The binder, a nanobody, covers a surface of β-strands and loops, bordered by a helix, on a SpoVG family protein from an Eisenbacteria bacterium. The target sequence may represent just one domain. Every structure here is a computational estimate, as is every gain, loss or tie, and nothing has been measured.

Target sequence: MKITEIRMFLCDDTKLKATLSLTLEDQFVIKGIKVIEGRQGLFLAMPSRRKEDGTYEDICHPVNKETRDYFEQTVLEHYKERREGRGSGNRRPSEDDHSSPAPPA

Starting nanobody: QVQLVESGGGLVQPGGSLRLSCVDSRSDVDYAEMNWYRQAPGKERELVAALYLGITTNYADSVKGRFTISRDNAKNTVYLQMRDLKPEDTAVYYCNLRPVRYYGPGPWGQGTQVTVSS

Computed backbone of the complex, before any changes:
């Protein structure tokens, strides 16, 4: 599952560093992803909802380490570029792909 | 199970204060949720306070304005500051910490007893 666009909005908060959307395969968008400052550095939080019992659950999330690492690496690298003033507001990751569409999830 | 250690409970009089602590013995873990629950005799366990992503707090209606959840930025410790305690706050208090990227059921500690009695 390939990230084809990131739209990121930087935040001036000690913990919430950015909000963003990801476009996947030029076909599907996930909104409400966050860049969070943790104890061990930055991490991604997936969009979530508050349950009836007052706790939270992710609406969607990677189901394997490879995909999680790909999402985090791609987004956090983009965030770093934006904070250092070298990147554009929104950009597409690498466009070198094969023309076969990904199957549905 | 994960080594969660709750502490800070005890016997206090109505109107008193306590600060509960919860420590996870594993270092270098970021948590998506840091939650406090309580269970009074004959009642179901209920969420008291939640801290999501270190940003968003949620409180049971019965404790709003009296309890504050927080964490130490430098430590793997979460706190529940309880003020204006009432007899109905008497319960065993449990923390439950869910790491980022973890989606299974969270572990429970043994809890710490809070007794509010005149």

Residues are numbered sequentially along each chain, without an antibody numbering scheme. Each variant is built on the current lead, initially the starting nanobody, and compared with it.

## Variant 1: V29S, E33Y, G54E

With V29S and E33Y in CDR1 and G54E in CDR2, the modelled interface improves. Glu33 touches only the target's Tyr56, whereas Tyr33 lies against target residues Tyr56, Glu57 and Asp58 and hydrogen-bonds to Ser48 and Asp58. The binder's Tyr52 and Tyr103 give up their own bonds to that pair.

Glu54 replaces glycine's backbone hydrogen bond to the target's Lys15 with a salt bridge, while position 29 stays peripheral. Broader aromatic packing and charge pairing could both contribute. All three substitutions carry forward.

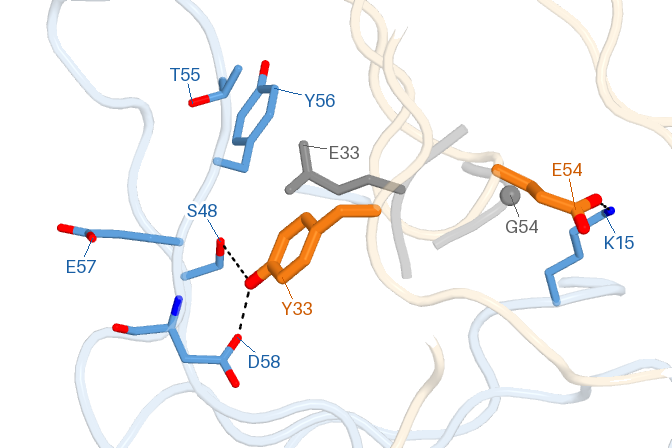
E33Y and G54E near Lys15, Ser48, Tyr56 and Asp58, with old side chains gray, new ones orange and target residues blue. Each close-up shows one of several predicted models, with close polar atoms joined by dashes; the text counts only contacts that most of the models share.

## Variant 2: V100L, R101S, Y103G

The CDR3 substitutions V100L, R101S and Y103G together rank far worse. Leu100 keeps valine's contact with the target's Phe43, but Ser101 loses the salt bridge to target Glu72, and Gly103 has no side chain to rest on target His61. The binder's Arg98 also parts from target Asp58. This variant alone cannot show which change matters most.

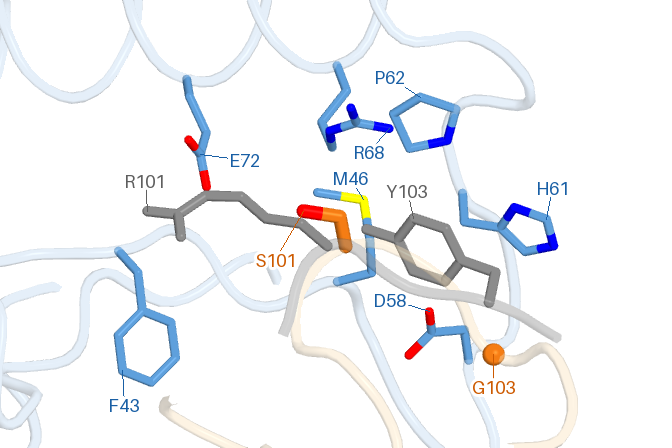
R101S and Y103G, with the target's Asp58, His61, Arg68 and Glu72.

## Variant 3: D30N, Y33R, R101L

Combining D30N and Y33R in CDR1 with R101L in CDR3 is expected to hurt. Asn30 still bonds to the backbone of the target's Arg39 and Gln40, and Leu101 stays against target Arg68 but cannot pair with Glu72. Arg33 gains a salt bridge to target Asp58 while surrendering the tyrosine's broad packing. That trade may be costly, though it is not isolated here.

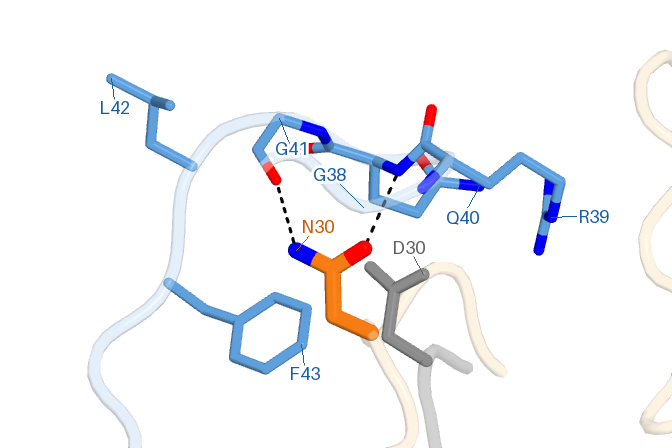
D30N beside the target's Gly38 to Phe43.

## Variant 4: V100L

V100L alone, in CDR3, is far inferior by the score. Both side chains touch the target's Phe43, so the contacts offer no explanation, but the longer leucine may crowd a tight space. This substitution could account for much of the decline in variant 2.

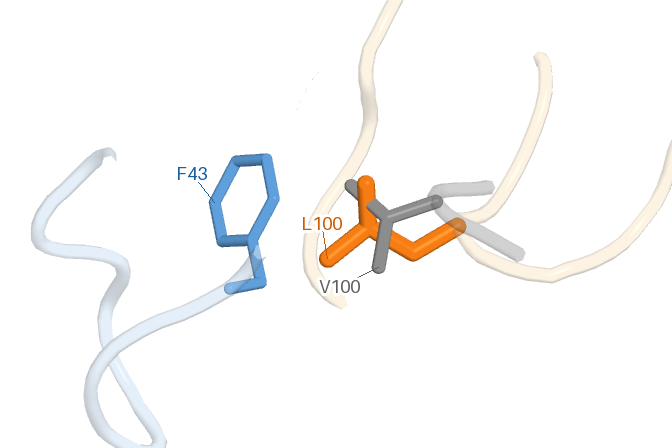
V100L next to the target's Phe43.

## Variant 5: Y52E

Y52E, in CDR2, is predicted to impair binding severely. Tyrosine sits against the target's Ser48 and Tyr56, and glutamate retains only Tyr56. The binder's Tyr33 also loses packing against target Glu57 and Asp58, suggesting that the ring at 52 helps position it. A negative charge near this acidic stretch may add to the cost.

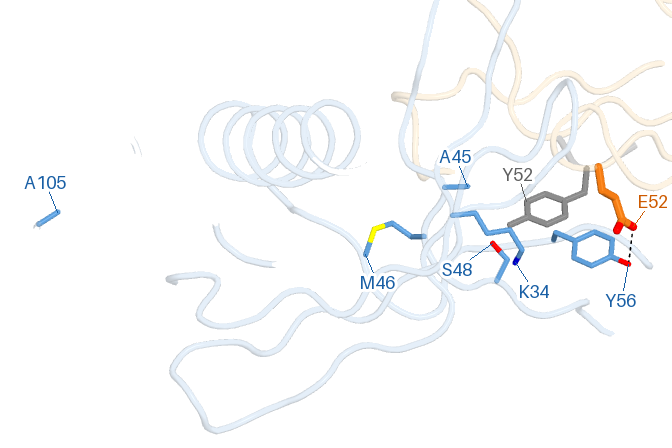
Y52E among the target's Lys34, Ala45, Met46, Ser48 and Tyr56.

## Variant 6: L53A

The CDR2 substitution L53A ranks better. Leucine contacts the target's Ile36, Phe43 and Ala45, while alanine reaches only Ile36. Its neighbors gain, however: the binder's Tyr52 now meets target Ala45 and hydrogen-bonds to Lys34, and the binder's Ile55 also settles against that lysine. Less bulk apparently lets the loop sit closer to the strands. This becomes the current lead.

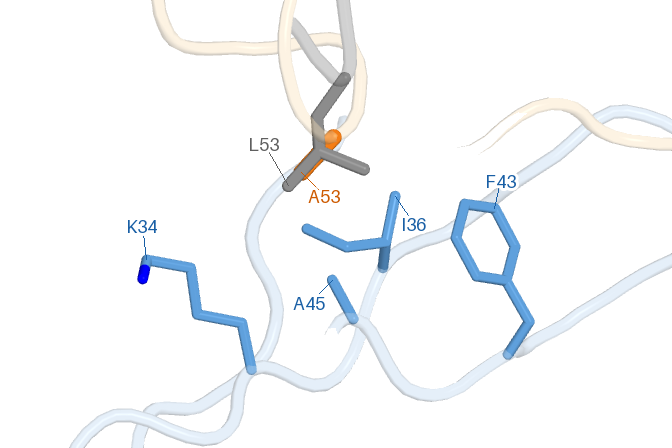
L53A facing the target's Lys34, Ile36, Phe43 and Ala45.

## Variant 7: M34S, R101D, Y103R

With M34S in CDR1 and R101D and Y103R in CDR3, the modelled interface deteriorates sharply. Neither residue at 34 makes lasting contact with the target. Asp101 bonds through its backbone to target Arg68 but loses the salt bridge to Glu72, which it may now repel. Arg103 fails to keep the contact with target His61. The decline cannot be assigned to any one substitution.

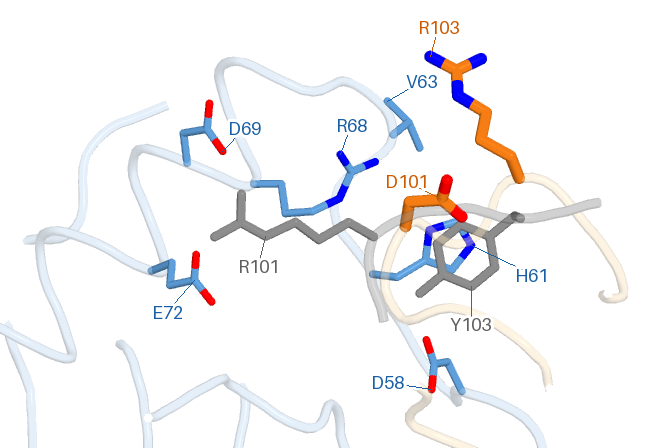
R101D and Y103R, with the target's His61, Arg68, Asp69 and Glu72.

## Variant 8: Y33G

Y33G, in CDR1, is expected to hurt. Glycine loses all of the tyrosine's packing and hydrogen bonding with target residues Ser48, Tyr56, Glu57 and Asp58. The binder's Tyr52 picks up a bond to Asp58 but lets go of target Lys34, Ala45 and the Met46 backbone. Tyr33 thus appears both to engage the target and to steady the other tyrosine.

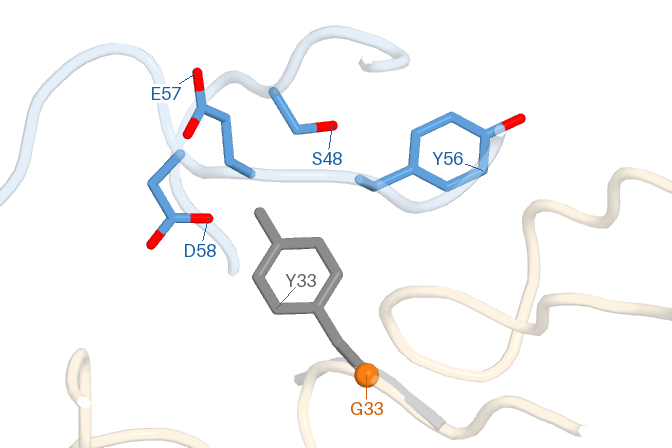
Y33G opposite the target's Ser48, Tyr56, Glu57 and Asp58.

## Variant 9: A32S

A32S, in CDR1, ranks about the same. Neither side chain has a stable contact with the target, so the added hydroxyl presumably has little to gain or disturb. The current lead keeps Ala32.

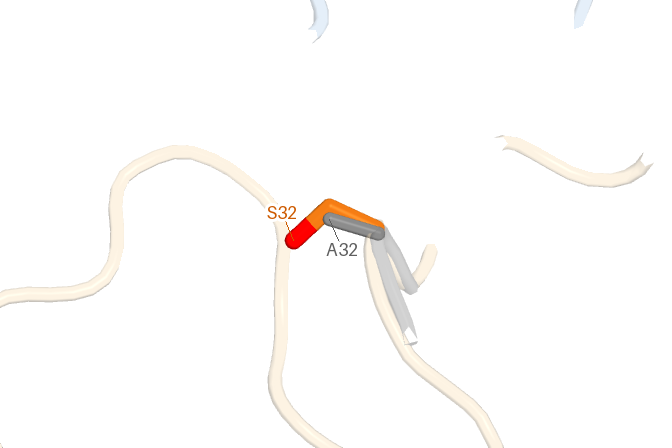
A32S, with no target residue near enough to draw.

## Variant 10: R101N

The CDR3 substitution R101N leaves predicted binding essentially unchanged. Arginine forms a salt bridge with the target's Glu72 but also lies against the like-charged Arg68. Asparagine keeps the Arg68 packing and sheds both charge interactions, which may roughly cancel. Loss of this bridge alone therefore seems unlikely to explain variants 2, 3 and 7. Arg101 stays.

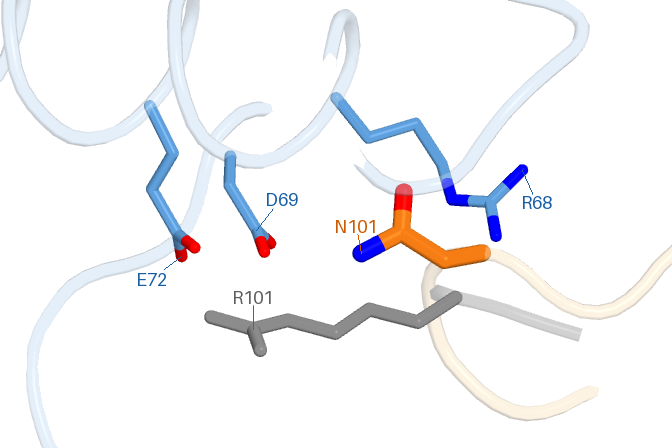
R101N near the target's Arg68, Asp69 and Glu72.

## Variant 11: N58D

N58D, in CDR2, ranks far worse. Asparagine hydrogen-bonds to the target's Arg50 and to the backbone of target Gly54. Aspartate makes a salt bridge with Arg50 but loses the backbone bond, and the binder's Tyr52 loses its bond to target Lys34. An amide can donate a hydrogen bond to a backbone carbonyl while a carboxylate cannot, and that probably matters more here than charge pairing.

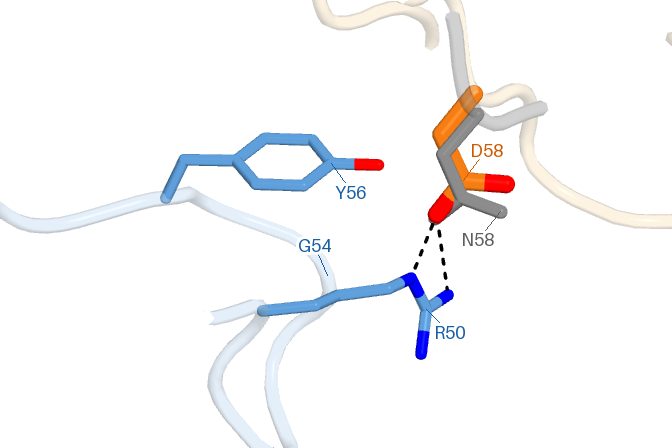
N58D with the target's Arg50, Gly54 and Tyr56.

## Variant 12: Y52F

Y52F, in CDR2, is inferior by the score. The ring still lies against the target's Ala45, Ser48 and Tyr56, but the hydrogen bonds to Lys34 and the Met46 backbone disappear, along with the packing on Lys34. The drop is milder than with glutamate on an earlier lead, suggesting that ring and hydroxyl each contribute.

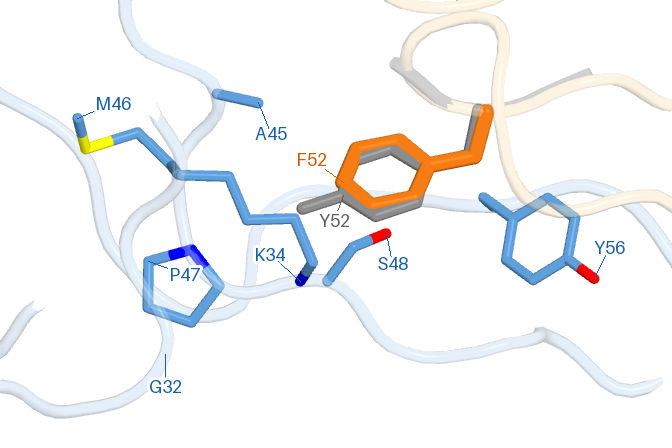
Y52F amid the target's Lys34, Ala45, Met46, Ser48 and Tyr56.

## Variant 13: M34E

M34E, in CDR1, is predicted to improve binding. Neither residue holds a contact with the target, and the only gain is between the binder's Ile55 and target Lys15. The contacts do little to explain this result. Position 34 usually faces into the nanobody, so an indirect effect on loop shape is possible. The variant becomes the current lead.

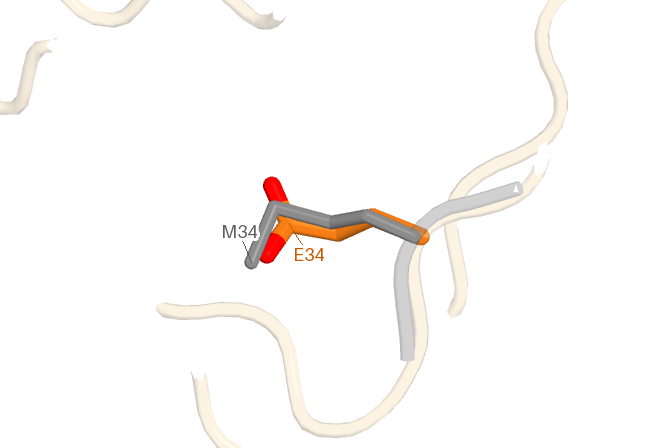
M34E, with no target residue close enough to appear.

## Variant 14: V100N

With V100N in CDR3, the modelled interface deteriorates. Asparagine still touches the target's Phe43, so no lost contact accounts for this. Like leucine, it extends farther than valine, and its polar amide may also be a poor match for the aromatic surface.

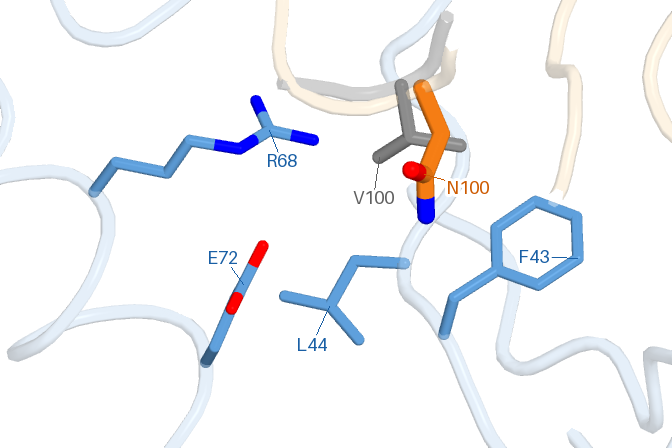
V100N near the target's Phe43, Leu44, Arg68 and Glu72.

## Variant 15: Y103Q

Y103Q, in CDR3, makes little difference to the ranking. Glutamine rests on the target's His61 as tyrosine does, so this contact seems not to require a ring. The current lead retains Tyr103.

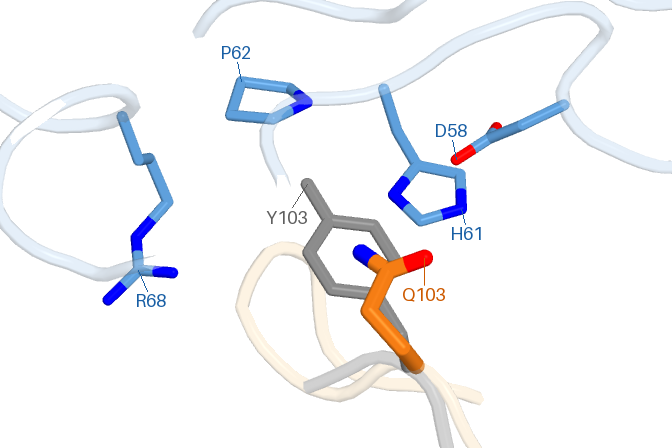
Y103Q beside the target's Asp58, His61, Pro62 and Arg68.

## Variant 16: S27A, D28Y, Y52L

S27A and D28Y in CDR1, joined by Y52L in CDR2, are expected to hurt badly. Ala27 loses a backbone hydrogen bond to the target's Arg39, and Tyr28 makes no lasting contact where aspartate only grazed the surface. Leu52 keeps target Tyr56 but loses Lys34, Ala45, Met46 and Ser48, and the binder's Tyr33 loosens too. Variants 5 and 12 make Y52L a likely contributor, although its share is unknown.

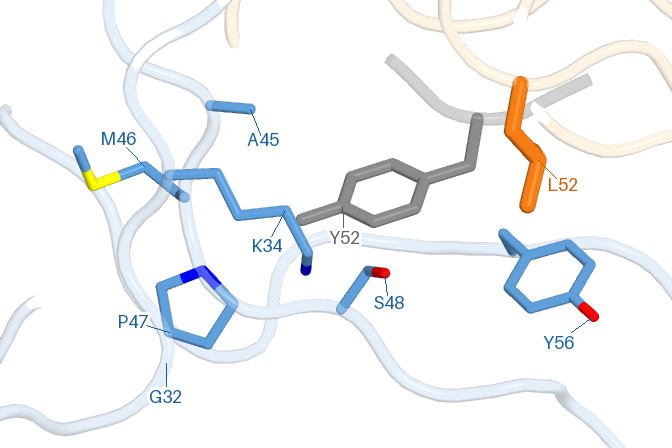
Y52L with the target's Lys34, Ala45, Met46, Ser48 and Tyr56.

## Variant 17: V100A

V100A, in CDR3, ranks level with the current lead. Alanine still reaches the target's Phe43, and the backbone of the binder's Arg101 gains a hydrogen bond to target Arg68. Alongside leucine and asparagine, this suggests that the site tolerates a smaller side chain more readily than a longer one. Val100 stays.

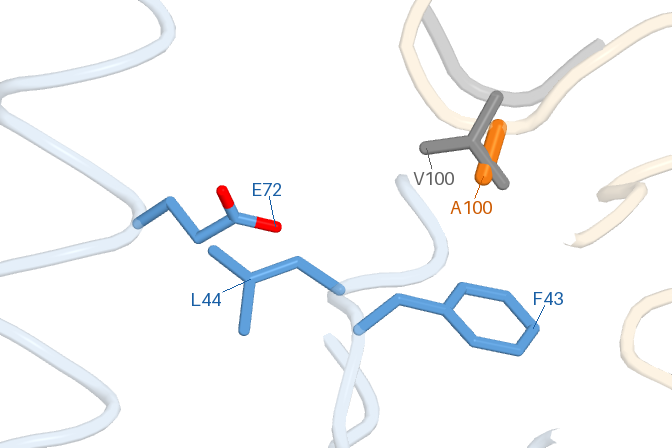
V100A near the target's Phe43, Leu44 and Glu72.

## The resulting design

The best design overall is variant 13, carrying V29S, E33Y, M34E, L53A and G54E. It ranks far better than the starting nanobody, and its interface is predicted with confidence.

Final nanobody: QVQLVESGGGLVQPGGSLRLSCVDSRSDSDYAYENWYRQAPGKERELVAALYAEITTNYADSVKGRFTISRDNAKNTVYLQMRDLKPEDTAVYYCNLRPVRYYGPGPWGQGTQVTVSS

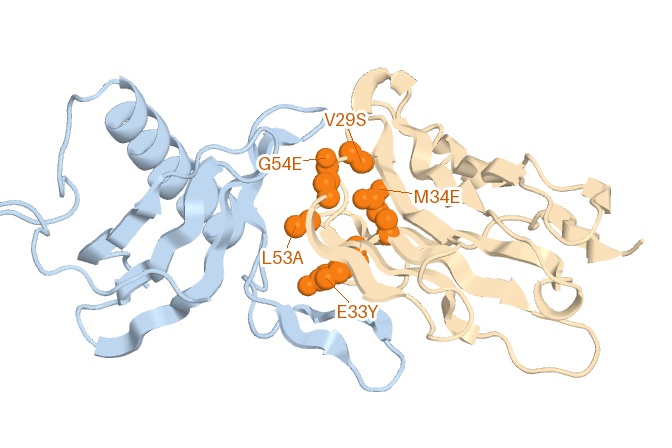
The whole final complex, with the target pale blue, the binder pale orange and side chains that differ from the start as orange spheres.

## What this target wants from a binder

The predictions favor tyrosines at binder positions 33 and 52, which together cover the target's Lys34, Ala45, Ser48 and Tyr56 to Asp58. Both combine ring packing with hydrogen bonding, and at 52 even phenylalanine falls short. Binder position 58 favors asparagine, whose neutral amide can engage both target Arg50 and the Gly54 backbone.

Small side chains are preferred opposite the target's hydrophobic patch: alanine at binder position 53, against Ile36, and valine or alanine at 100, against Phe43. The binder's Glu54 pairs with target Lys15, and its Asp30 bonds to the backbone of target Arg39 and Gln40, though neither is tested alone. Glutamate is favored at binder position 34 for unclear reasons. Binder positions 32, 101 and 103 accept serine, asparagine and glutamine, respectively, with little change.

The models argue against removing either central tyrosine, lengthening the side chain at binder position 100, or trading the backbone hydrogen bond made by the binder's Asn58 for a salt bridge.